The target is a pyrroline-5-carboxylate reductase family protein from Streptococcus.

Target sequence, possibly a single domain: MKIGFIGLGNMGASLAKAVWQAKMGAQILLANRSQAKVDAFIANFGGQASSNEEIFAEADVIFLGVKPVQFSELLAQYQTVLEKR

Starting nanobody, numbered sequentially along the chain: DVQLVESGGGLVQPGGSLRLSCAASESFFRYYQMAWYRQGPGEQRELVAVISALGNTNYADSVKGRFTISRDNAKNMVYLLMSNLRPEDTAVYYCNRNDRDPWGQGTQVTVSS

The two are predicted to dock like this:
């Protein structure tokens, strides 16, 4: 099962940590504007660096750790990828 | 490439303890999450415990409170301290970095009175 996280601010990182703890063995895909936050999460817990496009194309569950105004923009930007799944 | 050598298995009575060791041959060991898996007779290999590169741990419910995973990055070693062992813990135990080839030969743990 692939679980994607877009945005690793305080909320996004906390949700990703909770998944790492609760779903041992889940494949965690991480995307964030700052690569440093992705690298830190991987070192502290696990998962793999990913992209918004890969997460929208392949993840079974997607957590959007971004502000609500950004939801519409992200969904519009990746609408075609989502429709082809 | 990575070679993994598990050791420390044996025959032990219920309630006993064992410490398993995993020697990794790769100098980049300290950058990987590492895990212990086990495979009982006729069963699929299952994830038992994980430890991140920085030492955060997690456990399968069936072993939580009884098993402790640890690592020594300077020596490229991962350990599994198993306490209060039960017959259902009987399995071949493997270490691995992400359920990926290559696998070591494993070490047999047998819990029987």
């Amino acid at each position: 099962m692939k679980i994607g996280f877009i945005g690793l601010g305080n909320m996004g990182a906390s949700l990703a940590k909770a998944v790492w703890q609760a779903k041992m063995g889940a494949q965690i895909l991480l995307a964030n504007r700052s690569q440093a936050k992705v690298d830190a999460f991987i070192a502290n817990f696990g998962g793999q660096a990913s992209s918004n496009e890969e997460i929208f194309a392949e993840a079974d569950v997607i957590f959007l750790g971004v502000k609500p105004v950004q939801f519409s923009e992200l969904l519009a930007q990746y609408q075609t990828v989502l429709e082809k799944r | 490439d990575v070679q993994l050598v598990e050791s420390g298995g044996g025959l032990v009575q219920p309630g006993g303890s064992l410490r398993l060791s995993c020697a990794a041959s790769e100098s980049f060991f300290r950058y990987y999450q590492m895990a212990w898996y086990r495979q009982g007779p006729g069963e699929q290999r299952e994830l038992v415990a994980v430890i991140s590169a920085l030492g955060n741990t997690n456990y399968a419910d069936s072993v939580k409170g009884r098993f402790t995973i640890s690592r020594d990055n300077a020596k490229n070693m991962v350990y599994l301290l198993m306490s209060n062992l039960r017959p259902e813990d009987t399995a071949v135990y493997y270490c691995n970095r992400n359920d990926r080839d290559p696998w070591g030969q494993g070490t047999q743990v047998t819990v029987s009175s």

All structures and binding effects here are computed rather than measured, and could be mistaken.

## Mutant 1: A53I/N56R

A53I/N56R greatly compromises predicted affinity. In the starting binder's CDR2, A53 rests against target A43, while N56 lies on target W20 and F45 and hydrogen-bonds to the N44 backbone. The mutant has no reliable placement, perhaps because arginine is too long to reproduce asparagine's close fit.

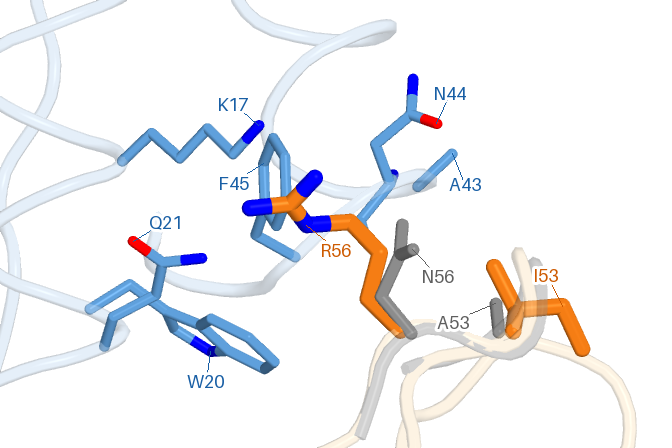
A53I/N56R overlaid on the earlier pose near target W20, A43, N44 and F45, with old side chains gray, new ones orange and target residues blue. Throughout, dashed lines are the polar contacts of just the one model drawn; the text goes by what most predictions agree on, which may be fewer bonds.

## Mutant 2: T57Y/N58W

T57Y/N58W is predicted to bind far worse than the current lead, still the starting design. In CDR2, T57 only grazes target W20, but N58 hydrogen-bonds to the W20 and Q21 backbones and contacts M24. No dependable pose emerges, and the lost amide is the likelier cause.

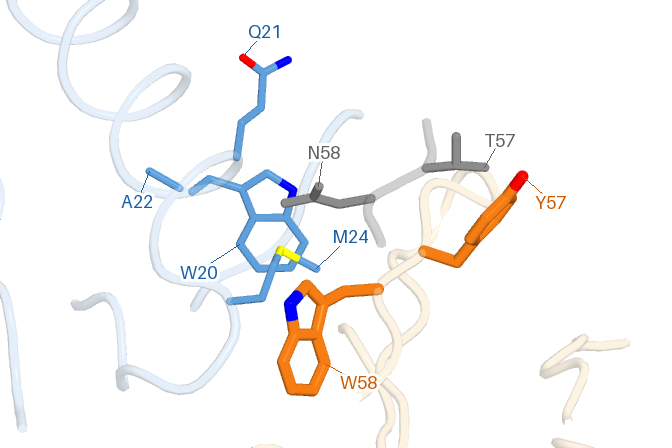
T57Y/N58W beside target W20, Q21 and M24.

## Mutant 3: F28I/L54T

The computed effect of F28I/L54T on binding is favorable. Position 28 in CDR1 makes no steady contact either way. In CDR2, T54 keeps leucine's backbone bond to target A43 and adds hydrogen bonds to N44 and the A43 backbone, while binder S52 gains contact with N44. A hydroxyl plausibly suits this polar spot, though neither swap is isolated. Both enter the current lead.

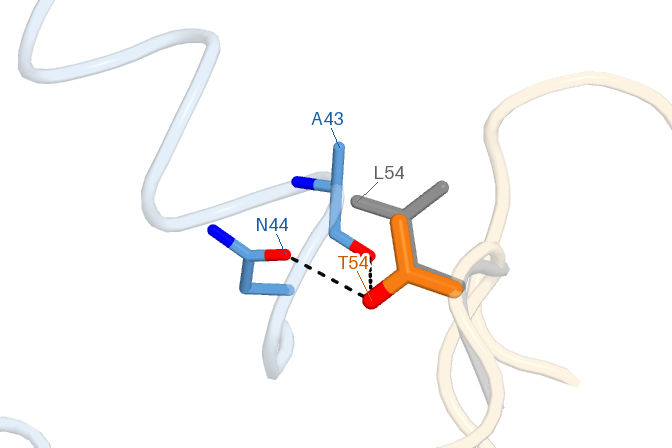
L54T beside target A43 and N44.

## Mutant 4: V50P/T54R

V50P/T54R appears to weaken binding in the model. At the start of CDR2, proline keeps valine's contact with target M24 but loses W20. R54 still bonds to target N44 but drops one of threonine's two bonds to A43. Either loss could contribute.

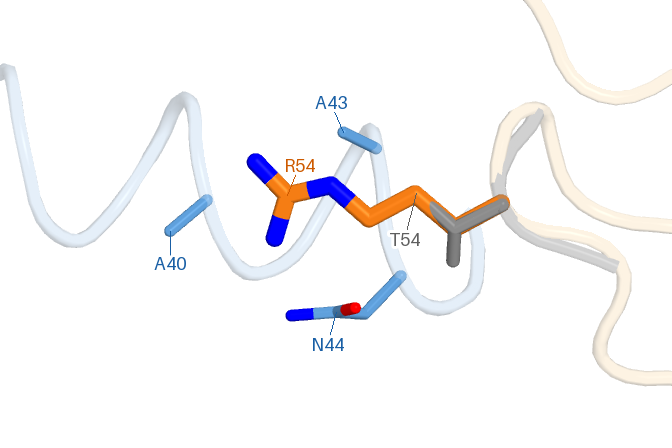
T54R beside target A40, A43 and N44.

## Mutant 5: Y31W/T54A

With Y31W/T54A, predicted affinity falls. Either aromatic at CDR1 position 31 merely brushes target I42. Alanine, lacking a hydroxyl, loses both extra hydrogen bonds of T54 and its packing against target A43, which may account for the decline.

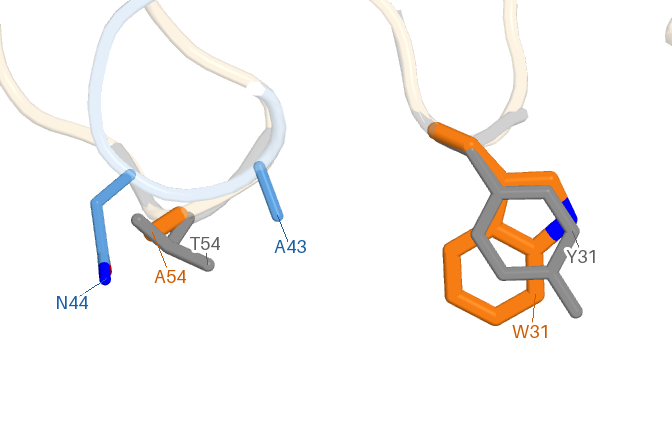
Y31W/T54A with target A43 and N44.

## Mutant 6: S52R/A53V

Against the current lead, S52R/A53V is modelled as a far worse binder. In CDR2, S52 hydrogen-bonds to the target N44 backbone and nestles against N44 and F45, while A53 bonds and packs with A43. The mutant cannot be placed with confidence, suggesting that arginine overfills the serine's space, although valine may contribute.

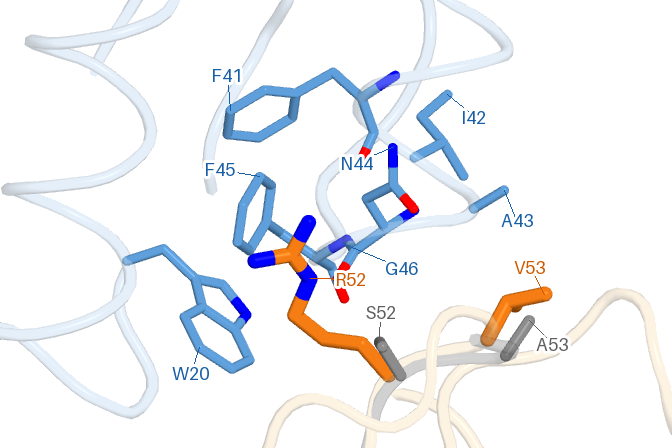
S52R/A53V overlaid on the earlier pose near target A43, N44 and F45.

## Mutant 7: Y31K/N98D

Y31K/N98D has a favorable effect on predicted binding. K31 skims target I42, as tyrosine did, and now A43 too. Position 98 in CDR3 has no steady contact before or after. The contacts do not explain the gain, and both swaps are carried forward.

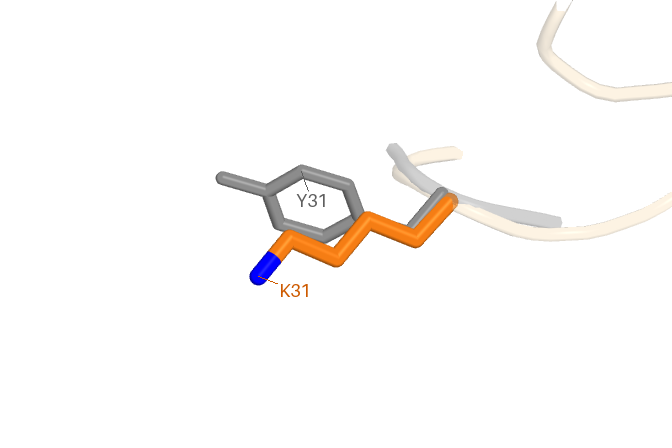
Y31K, with no target residue close enough to be drawn.

## Mutant 8: Q33Y/N58V

In the model, Q33Y/N58V severely compromises binding. Q33 in CDR1 hydrogen-bonds to target W20 and touches G46, while N58 bonds to the W20 and Q21 backbones. Removing both amides probably strips polar anchors from around the tryptophan, and no credible pose remains.

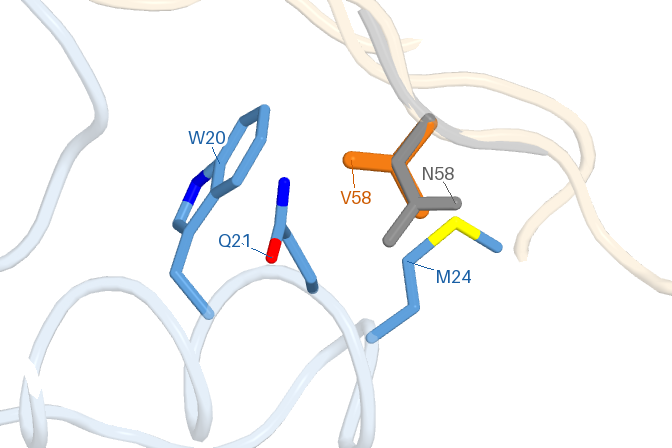
N58V overlaid on the earlier pose near target W20, Q21 and M24.

## Mutant 9: V50W/N58L

Predicted affinity for V50W/N58L is sharply reduced, and its placement is uncertain. V50 sits against target W20 and M24, where tryptophan may be too bulky. Leucine approximates the size of N58, but its side chain cannot hydrogen-bond to the target backbone.

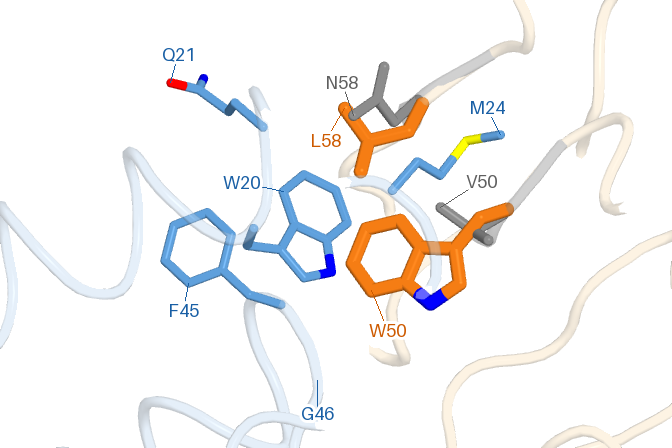
V50W/N58L overlaid on the earlier pose near target W20, Q21 and M24.

## Mutant 10: Q33I/T54L

Q33I/T54L is predicted to bind much worse than the current lead. I33 loses the bond to target W20 and only grazes F45 and G46. L54 still contacts target A43 and N44 but forms no hydrogen bonds. Binder V50 and A53 also lose packing on W20 and A43, respectively. Since leucine held a backbone bond in the starting design, losing Q33 may be what unsettles the interface.

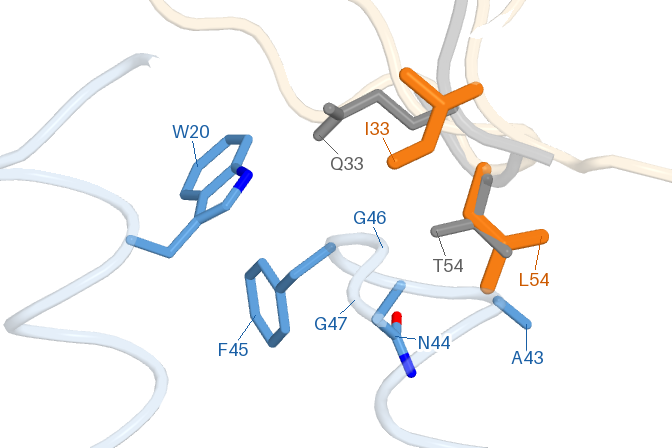
Q33I/T54L among target W20, A43, N44, F45 and G46.

## Mutant 11: A53F/T57F

The modelled effect of A53F/T57F on binding is favorable. F53 keeps alanine's backbone bond and packing with target A43, and F57, like threonine, only brushes W20. Binder Y32 now packs against target I42, while N58 loses its bond and packing with W20. This exchange does not clearly explain the gain. Both phenylalanines join the current lead.

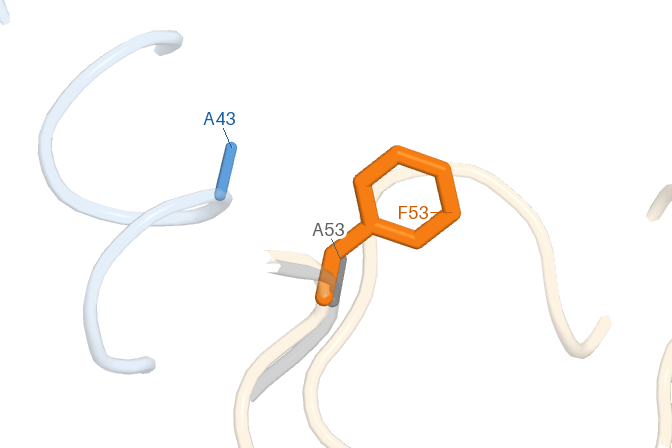
A53F beside target A43.

## Mutant 12: R30M/T54Q

R30M/T54Q appears neutral for predicted binding and is not kept. Position 30 in CDR1 has no steady contact in either form. Q54 retains the backbone bond to target A43 and packing on A43 and N44, but loses threonine's other two bonds. Those bonds may therefore be dispensable here, unless M30 compensates.

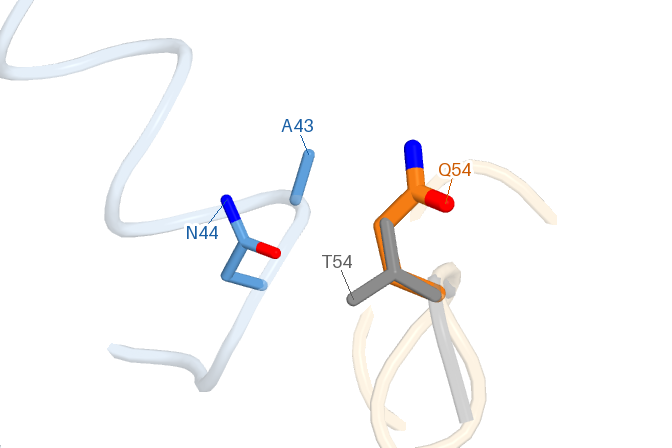
T54Q beside target A43 and N44.

## Mutant 13: S52Y/N58E

S52Y/N58E heavily compromises computed affinity, leaving no trustworthy pose. Tyrosine probably crowds the space that S52 occupies against target N44 and F45. N58 now bonds to the target Q21 backbone and contacts M24, and glutamate is longer, charged and unable to donate a side-chain hydrogen bond.

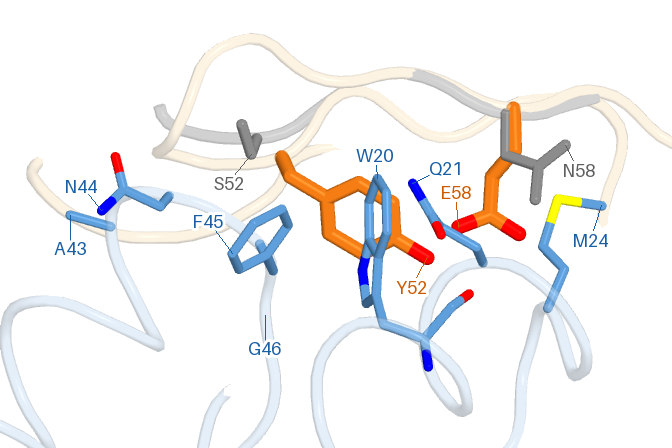
S52Y/N58E overlaid on the earlier pose near target Q21, M24, N44 and F45.

## Mutant 14: T54N/R100T

Compared with the current lead, T54N/R100T is expected to bind worse. N54 keeps the bond to target N44 but loses one to A43, and T100 in CDR3 gives up arginine's hydrogen bond to target Q48. Because Q54 lost more without evident cost, the shortened reach at position 100 is the stronger suspect.

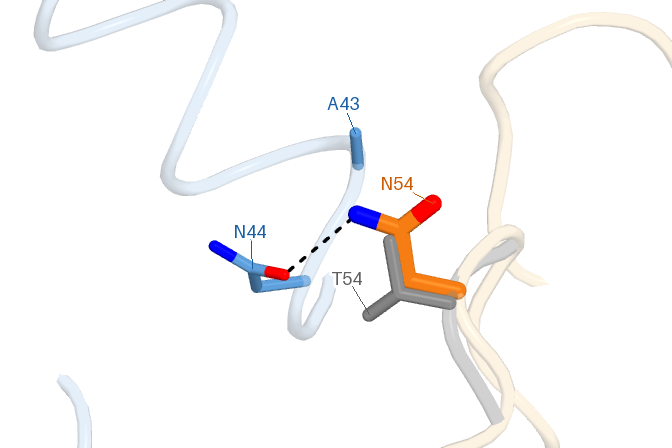
T54N beside target A43 and N44.

## Mutant 15: N56F/D98Q

The predicted effect of N56F/D98Q is strongly unfavorable, with no reliable placement. D98 only skims target G47, so N56F is the likelier cause. A phenyl ring might seem suited to target W20 and F45, but it cannot replace the amide's bond to the N44 backbone.

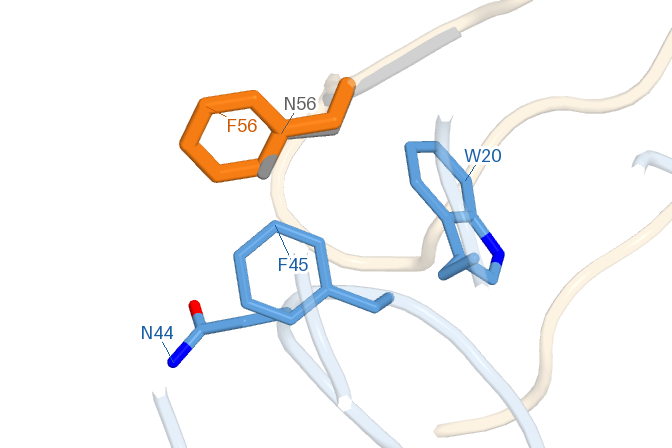
N56F overlaid on the earlier pose near target W20, N44 and F45.

## Mutant 16: N56I/N58R

N56I/N58R appears to weaken modelled binding greatly. I56 still packs against target W20 and F45, and R58 contacts W20, Q21 and M24, but the bonds to the N44 and Q21 backbones vanish. Packing alone apparently cannot stand in for these asparagines.

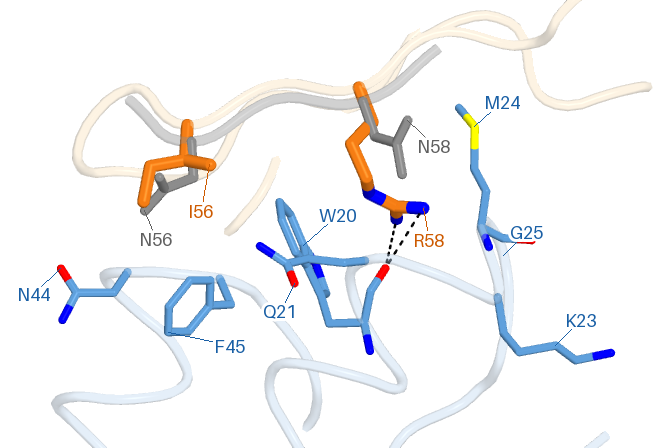
N56I/N58R among target W20, Q21, M24, N44 and F45.

## What the target wants

The best design is mutant 11, carrying F28I/Y31K/A53F/L54T/T57F/N98D. It has a confidently modelled interface and is predicted to bind far better than the start.

Final sequence: DVQLVESGGGLVQPGGSLRLSCAASESIFRKYQMAWYRQGPGEQRELVAVISFTGNFNYADSVKGRFTISRDNAKNMVYLLMSNLRPEDTAVYYCNRDDRDPWGQGTQVTVSS

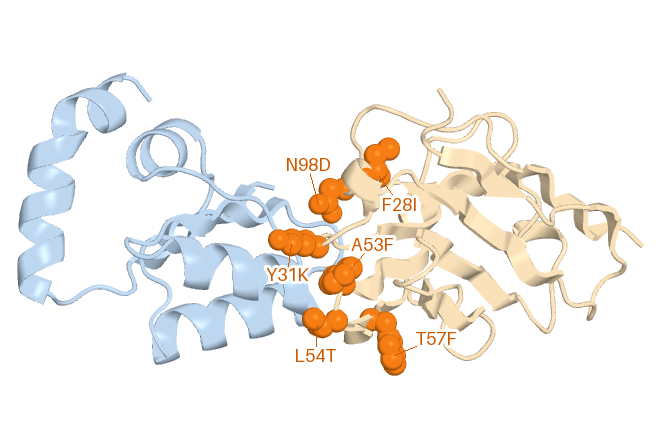
The final complex, with the target pale blue, the binder pale orange and the side chains changed from the start as orange spheres.

The predictions favor an interface carried by CDR2, with compact polar side chains bonding to the target backbone: binder S52 and N56 to N44, and N58 to Q21. Binder Q33 adds a bond to target W20, and R100 offers the reach to bond with Q48. Hydrophobic support comes from framework L47 and V50 on target M24, and from Y32 on I42.

Binder positions 53 and 54 meet target A43 through their backbones and allow more variety. Phenylalanine fits at 53, as it does at the peripheral 57. Threonine is favored at 54, with glutamine apparently tolerated.

The predictions argue against bulk at 50 and 52, and against replacing Q33, N56 or N58, even where hydrophobic residues look suited to the target's aromatics. Because every swap was made in a pair, these single-position preferences remain inferences.